# Nanobody mutations at a charged helical surface of a transposase

The nanobody (VHH) described here covers a helical surface of its target, a transposase. Acidic and basic side chains dominate this surface, with an isoleucine and a leucine among them. All structures and binding outcomes below come from computational prediction, and none has been measured experimentally.

Target sequence: MKHNENKTLQREQSDRAVELGQHESVRSHVHRRLNDEVDRLERRIETLRLTKAPHTAIMISAYERMIDRKKGFIQSLDSGSLN

Starting nanobody: EVQLVESGGGLVQPGGSLRLSCAASGRISSIKYMAWYRQAPGKGRELVAGISKYGNTGYADSVKGRFTISRDNAKNTLYLQMNSLRPEDTAVYYCAAATRFPRGENLFDESNFDYWGQGTLVTVSS

Backbone model:
């Protein structure tokens, strides 16, 4: 079993759940909030692309970096890691 | 996983109309963008029209005013209404879907579309 870590991992995961919010409803709420924030940023990028105004590339890049950070956090929640 | 099935292609005379349909199934809640592309014999594949989950649309200049993209979220179906058809509209029409938000300037960049239908042939001939 590449899973021979189960006993210790189960204990540590239980303790971590208390520290990070152990209820599935809390995790689901954080996931929903983060995805809503990504959607809002994506809408802003779409608006900038549609205006075709000069110098929007810098703003789009900033929003893309914000999206990347939020997606990284979402991925950490899915894997149980918050680094 | 997203599956796409096109229908509605056929033979039509110049000036005629057709409506293409694309039924989506699978993980359809993850779809952010849908589009119609076409490929004429001997040419590369080109965007015809696209629609975002946020309601924004885009059209190739050659079809503006003649084609309308729309979707029915209840049926998970994408449509392309094609009016005033011309012989140069003859092509295989493909439905495409993207689950990723595009990078860069192009809202409907072809490289962002990972899911494609098999195509439906439209022939416009007198």
């Amino acid at each position: 079993m590449k899973h021979n870590e189960n006993k210790t991992l189960q204990r540590e995961q239980s303790d971590r759940a208390v520290e990070l919010g152990q209820h599935e409803s809390v995790r689901s709420h954080v996931h929903r909030r983060l995805n809503d924030e990504v959607d809002r940023l994506e809408r802003r990028i779409e608006t900038l692309r549609l205006t075709k105004a000069p110098h929007t590339a810098i703003m789009i890049s900033a929003y893309e970096r914000m999206i990347d950070r939020k997606k990284g956090f979402i991925q950490s929640l899915d894997s149980g890691s918050l680094n | 996983e997203v599956q796409l099935v096109e229908s509605g292609g056929g033979l039509v005379q110049p000036g005629g109309s057709l409506r293409l349909s694309c039924a989506a199934s699978g993980r359809i809640s993850s779809i952010k963008y849908m589009a119609w592309y076409r490929q004429a014999p001997g040419k590369g594949r080109e965007l015809v029209a696209g629609i975002s989950k946020y309601g924004n649309t885009g059209y190739a200049d050659s079809v503006k005013g003649r084609f309308t993209i729309s979707r029915d979220n209840a049926k998970n179906t994408l449509y392309l209404q094609m009016n005033s058809l011309r012989p140069e509209d003859t092509a295989v029409y493909y439905c495409a879907a993207a689950t990723r938000f595009p990078r860069g300037e192009n809202l409907f960049d072809e490289s962002n579309f990972d899911y494609w239908g098999q195509g439906t042939l439209v022939t416009v001939s007198s």

Residues are numbered sequentially along each chain, not by an antibody scheme. Each round mutates the parent, meaning the best nanobody so far.

## 1. Phe101 to Trp and Leu107 to Met

Both mutations lie in CDR3, where Phe101 rests on target Glu42, Ile45 and Glu46, and Leu107 on target Glu46, Arg49 and Leu50. The variant is predicted to bind worse and has no reliable placement. The larger ring or the more flexible methionine may fit poorly, but their effects cannot be separated.

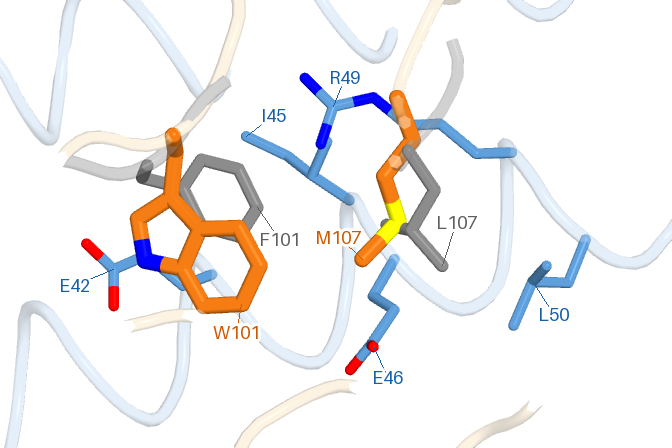
Phe101 to Trp and Leu107 to Met, with old side chains gray, new ones orange, and target Glu42, Ile45, Glu46, Arg49 and Leu50 blue. Throughout, dashed lines are the polar contacts of just the one model drawn; a bond that most other predictions lack is treated as absent in the text.

## 2. Ser52 to Leu

Ser52 in CDR2 forms a hydrogen bond with target Glu46. With leucine, predicted binding is about the same, and the parent is retained. The nanobody shifts: Leu52 lies against target Glu46 and Leu50, and the backbone of binder residues 53, 54 and 56 bonds to Glu46. These gains may be offset in CDR1, where Lys32 loses its salt bridge to target Glu42 and Tyr33 its contacts with Glu46.

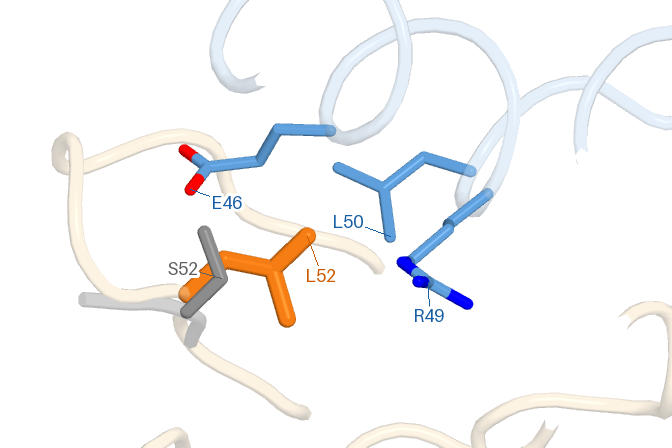
Ser52 to Leu near target Glu46, Arg49 and Leu50, with the parent superimposed on the new pose.

## 3. Tyr54 to Arg

Tyr54 in CDR2 lies across target Asp39, Glu42, Arg43 and Glu46, hydrogen bonding to the first two. Arginine underperforms in silico, leaving the binding geometry uncertain. Although its charge complements the nearby acids, it probably cannot replace the ring's broad packing surface.

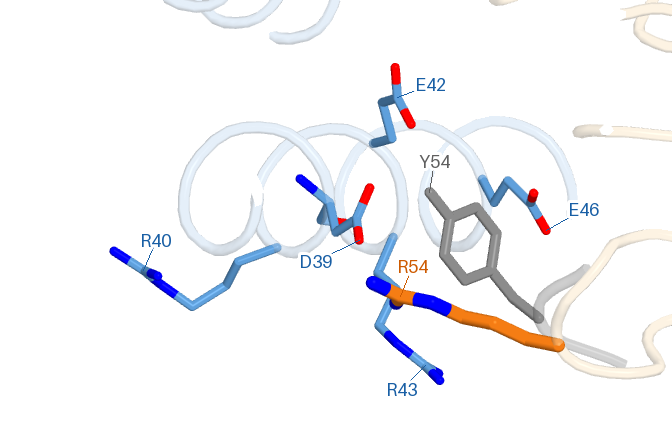
Tyr54 to Arg, overlaid on the parent's pose, near target Asp39, Glu42, Arg43 and Glu46.

## 4. Tyr54 to Leu and Asn56 to Phe

The same tyrosine changes along with CDR2 Asn56, which bonds to target Glu46 and touches target Leu50. The calculation disfavors the pair and yields no dependable complex. Neither new side chain can form hydrogen bonds, a plausible drawback against carboxylates.

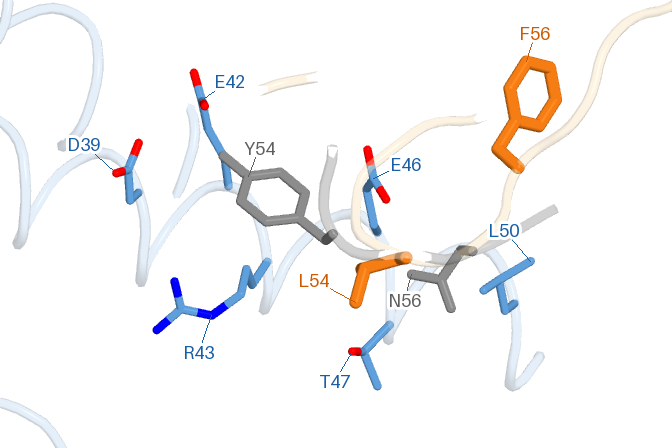
Tyr54 to Leu and Asn56 to Phe beside target Asp39, Glu42, Arg43, Glu46 and Leu50.

## 5. Phe108 to Tyr

Phe108 in CDR3 has no persistent contact with the target. The tyrosine variant outperforms the parent in silico and replaces it.

Tyr108 also lacks a steady partner, but binder Glu105 gains a hydrogen bond to the backbone of target Ala57. Binder Tyr33 and Leu107 lose packing against target Glu46, as does Asn56 against target Leu50. The added hydroxyl may adjust the loop's shape, though the contacts do not clearly explain the gain.

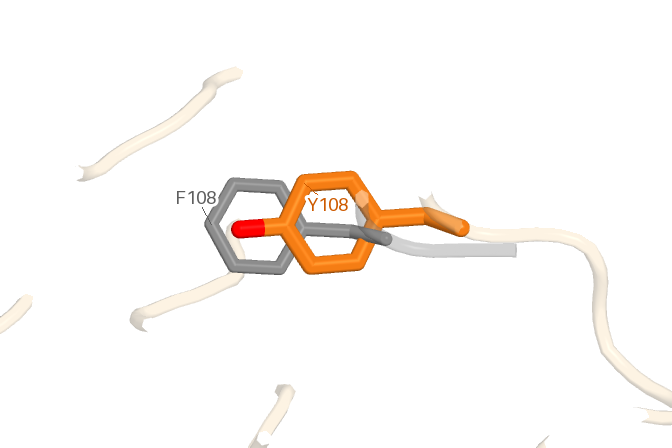
Phe108 to Tyr, with no target residue near enough to show.

## 6. Asn56 to Ser and Phe101 to Val

In the new parent, Asn56 touches and bonds to target Glu46, while Phe101 covers target Glu42, Ile45 and Glu46. Predicted binding is far worse, and the variant cannot be placed reliably. Both side chains shrink, so lost packing at either site could contribute.

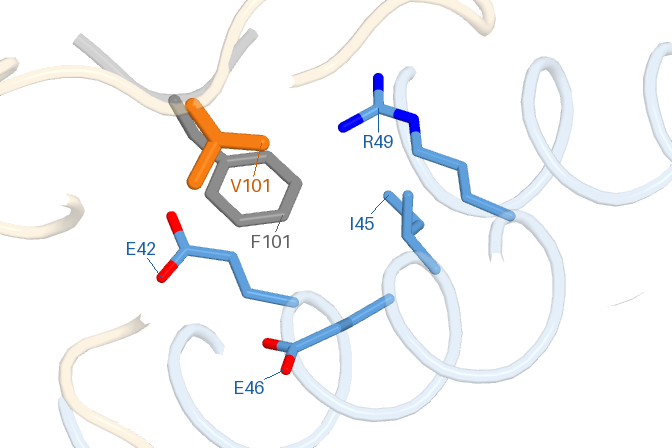
Phe101 to Val beside target Glu42, Ile45, Glu46 and Arg49.

## 7. Ile31 to Leu and Tyr54 to Arg

Ile31 in CDR1 makes no lasting target contact, whereas Tyr54 now lies against target Asp39, Glu42 and Arg43, with both hydrogen bonds intact. This combination is strongly disfavored by the calculation, and no trustworthy pose emerges. Round 3 points toward the arginine, without excluding an effect of Leu31.

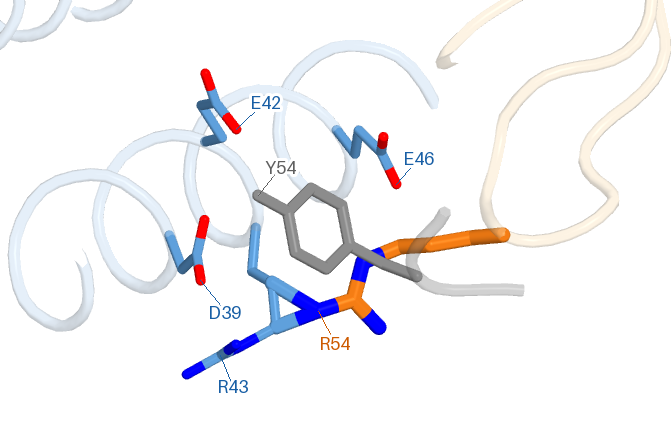
Tyr54 to Arg among target Asp39, Glu42, Arg43 and Glu46.

## 8. Tyr54 to Arg and Tyr59 to Phe

Here the tyrosine on target Asp39, Glu42 and Arg43 changes together with CDR2 Tyr59, which has no steady target partner. The pair underperforms in silico, with its interface unresolved. Loss of the ring at position 54 is again the likelier cause.

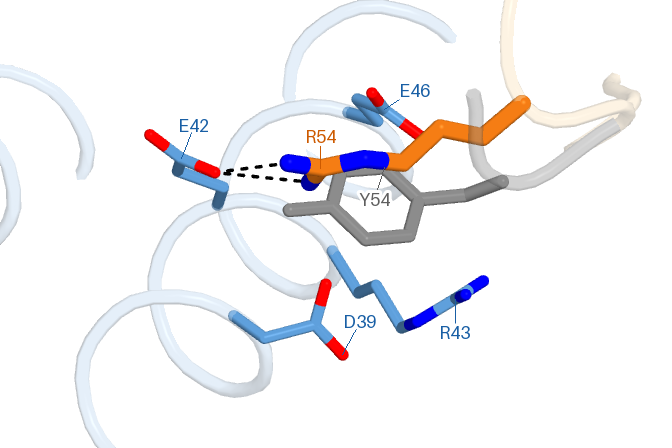
Tyr54 to Arg facing target Asp39, Glu42, Arg43 and Glu46.

## 9. Phe101 to Val and Asn106 to Gly

Of these CDR3 residues, only Phe101 consistently meets the target, at Glu42, Ile45 and Glu46. The variant is predicted to bind much worse and has no well-defined pose. Valine offers less surface and glycine may loosen the loop, so either could be responsible.

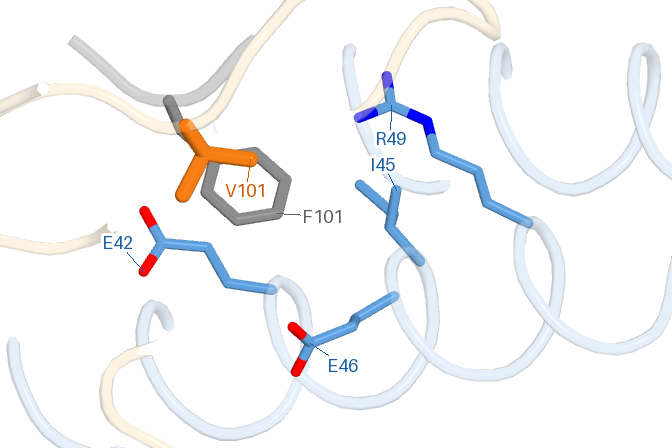
Phe101 to Val near target Glu42, Ile45, Glu46 and Arg49.

## 10. Phe101 to Val

The ring covering target Glu42, Ile45 and Glu46 is now replaced on its own. The mutant underperforms by a wide margin in silico, again without a reliable placement. This mutation is therefore enough to account for rounds 6 and 9. Valine is probably too short to span the isoleucine and the nonpolar stems of the two glutamates.

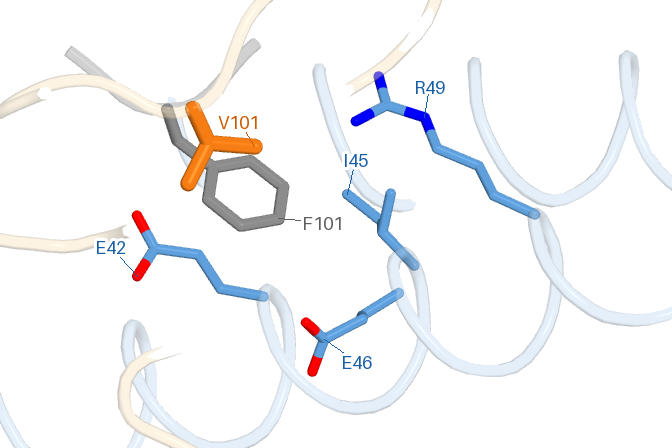
Phe101 to Val with target Glu42, Ile45, Glu46 and Arg49.

## 11. Tyr54 to Arg

Tyr54, in contact with target Asp39, Glu42 and Arg43, is mutated alone in the Tyr108 parent. The calculation strongly disfavors the change and cannot settle on a complex. As in round 3, a flexible cation appears to be a poor substitute for a flat ring, perhaps partly because target Arg43 is also positive.

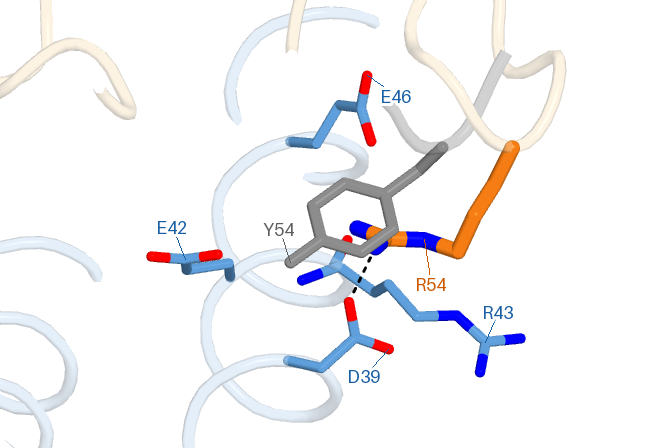
Tyr54 to Arg beside target Asp39, Glu42, Arg43 and Glu46.

## 12. Ser52 to Thr

This mutation adds a methyl group to the serine that bonds to target Glu46. Predicted binding worsens. Thr52 keeps the bond and also presses against Glu46, but binder Tyr33 loses its bond to that residue and Asn56 its packing there. Binder Leu107 also leaves target Arg49. Branching next to the backbone may disturb the neighbors without the compensating bonds seen with leucine.

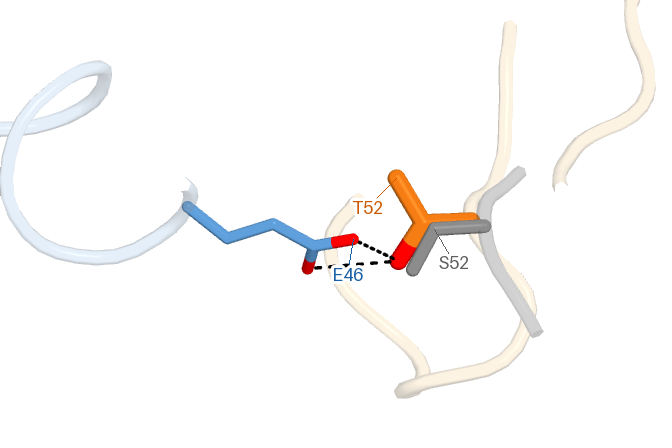
Ser52 to Thr next to target Glu46.

## 13. Tyr54 to Lys

Lysine replaces the tyrosine that bonds to target Asp39 and Glu42 and leans on Arg43. The variant is expected to bind far worse, and its position on the target is uncertain. A second cation thus behaves like arginine, suggesting that charge cannot make up for the tyrosine's shape and hydrogen bonding.

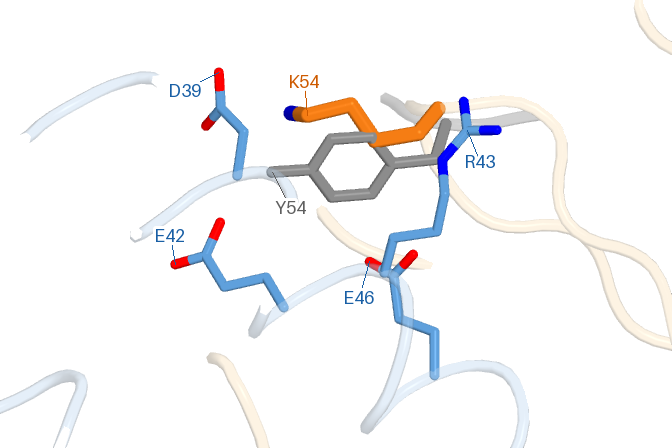
Tyr54 to Lys among target Asp39, Glu42, Arg43 and Glu46.

## 14. Gly104 to Val

Gly104 in CDR3 makes backbone hydrogen bonds to target Arg49 and Glu64. Valine is favored by the calculation and is carried forward with Tyr108.

Val104 keeps only the Arg49 bond, while binder Asn56 regains packing against target Leu50, and Leu107 against target Glu46. The bonds from binder Tyr54 to target Asp39 and from Glu105 to target Ala57 disappear, and binder Arg103 approaches the like-charged target Lys71. These mixed changes do not explain the gain, but valine may help by restricting a flexible loop.

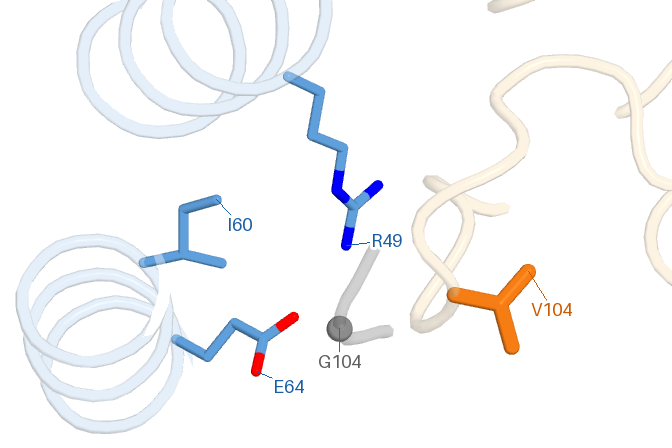
Gly104 to Val near target Arg49, Ile60 and Glu64.

## 15. Asn56 to Ser and Tyr59 to Phe

Asn56 bonds to target Glu46 and touches both it and Leu50, while Tyr59 has no stable target contact. The double mutant is predicted to bind better and becomes the parent. Ser56 preserves the hydrogen bond without the packing, and Phe59 gains no steady contact. A shorter donor may fit more easily around Glu46, or Phe59 may act indirectly; neither mutation is tested alone.

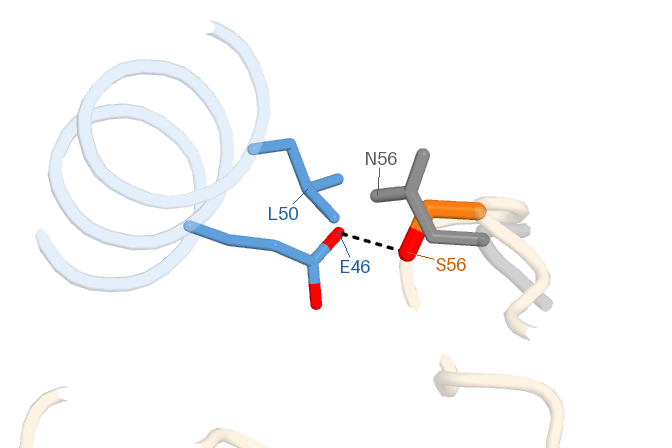
Asn56 to Ser beside target Glu46 and Leu50.

## 16. Ser52 to Asn and Glu105 to Phe

Ser52 donates a hydrogen bond to target Glu46, and Glu105 in CDR3 now rests against target Arg49. In silico, the variant falls far below the parent, with no credible pose. Asparagine could upset the bonding geometry at Glu46, while phenylalanine removes a negative charge beside Arg49. Either or both may matter.

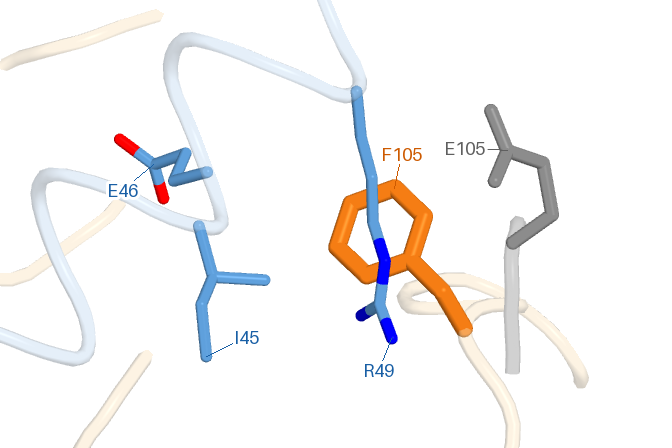
Glu105 to Phe, overlaid on the parent's pose, near target Ile45, Glu46 and Arg49.

## 17. Lys53 to His and Tyr54 to Asn

In CDR2, Lys53 forms a salt bridge with target Asp39. Tyr54 covers target Asp39, Glu42, Arg43 and Glu46 and bonds to Glu42. The pair is heavily disfavored by the calculation, and new contacts cannot be assigned. Mostly neutral histidine would probably forfeit the salt bridge, and asparagine much of the ring's packing.

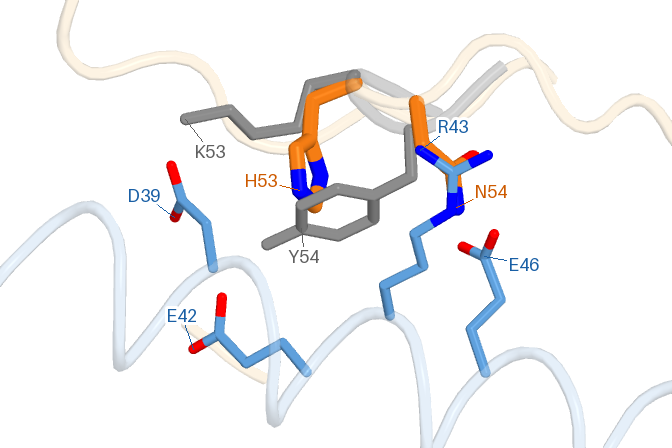
Lys53 to His and Tyr54 to Asn, overlaid on the parent's pose, with target Asp39, Glu42, Arg43 and Glu46.

## 18. Ser56 to Asp

Ser56 is one of the binder's hydrogen bond donors to target Glu46. With aspartate, modelled binding is far worse and no dependable arrangement is found. The likely reason is that a donor gives way to a carboxylate, which would repel the glutamate.

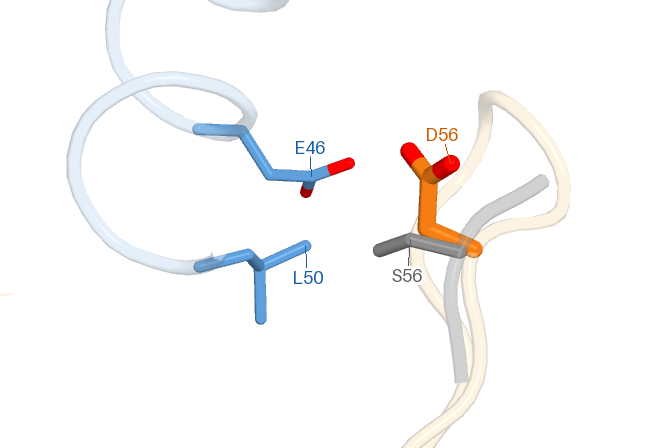
Ser56 to Asp, overlaid on the parent's pose, beside target Glu46 and Leu50.

## 19. Val104 to Gly

Val104, whose backbone bonds to target Arg49, reverts to glycine in the presence of Ser56 and Phe59. The reversion greatly underperforms in silico, so valine stays.

Gly104 keeps the backbone bond, but binder Ser56 loses its bond to target Glu46, and Glu105 its contact with Arg49. Binder Lys32 moves away from target Lys71, and both it and Tyr54 gain polar contacts with target Asp39, apparently without compensating. Together with round 14, this suggests that valine helps organize the wider interface.

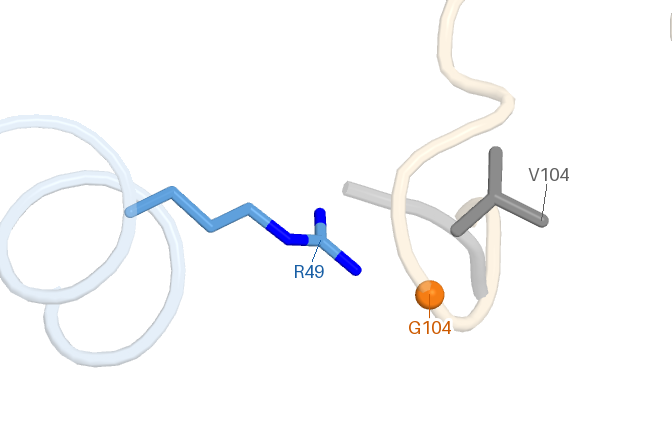
Val104 to Gly next to target Arg49.

## The resulting design and the target's preferences

The best design is that of round 15, which carries Asn56 to Ser, Tyr59 to Phe, Gly104 to Val and Phe108 to Tyr. It is predicted to bind far better than the starting nanobody, although confidence in its modelled interface is moderate.

Final nanobody: EVQLVESGGGLVQPGGSLRLSCAASGRISSIKYMAWYRQAPGKGRELVAGISKYGSTGFADSVKGRFTISRDNAKNTLYLQMNSLRPEDTAVYYCAAATRFPRVENLYDESNFDYWGQGTLVTVSS

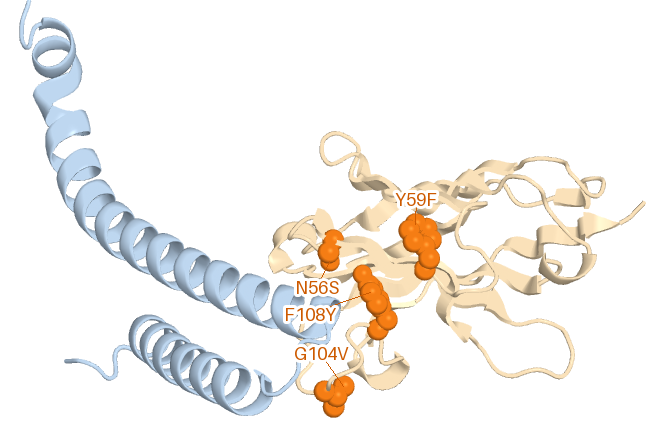
The final complex, with the target pale blue, the binder pale orange and the side chains that differ from the start as orange spheres.

The predictions favor two aromatic residues lying against the target helix: binder Tyr54 across Asp39, Glu42, Arg43 and Glu46, and binder Phe101 across Glu42, Ile45 and Glu46. Around target Glu46 they favor neutral hydrogen bond donors, here Tyr33, Ser52 and Ser56. Binder Lys32, Lys53 and Arg103 add salt bridges to target Glu42, Asp39 and Asp68, respectively, although their individual worth is untested.

Target Arg49 is met by CDR3, through the backbone at positions 102 and 104 and packing from Glu105 and Leu107. In this loop the calculation prefers valine to glycine at 104 and tyrosine to phenylalanine at 108, possibly for their effects on loop shape.

The predictions argue against exchanging Tyr54 for a cation, shrinking Phe101 to valine, placing threonine at 52 or putting an acid at 56. Despite its many charges, this surface appears best served by aromatic packing and well-placed neutral donors.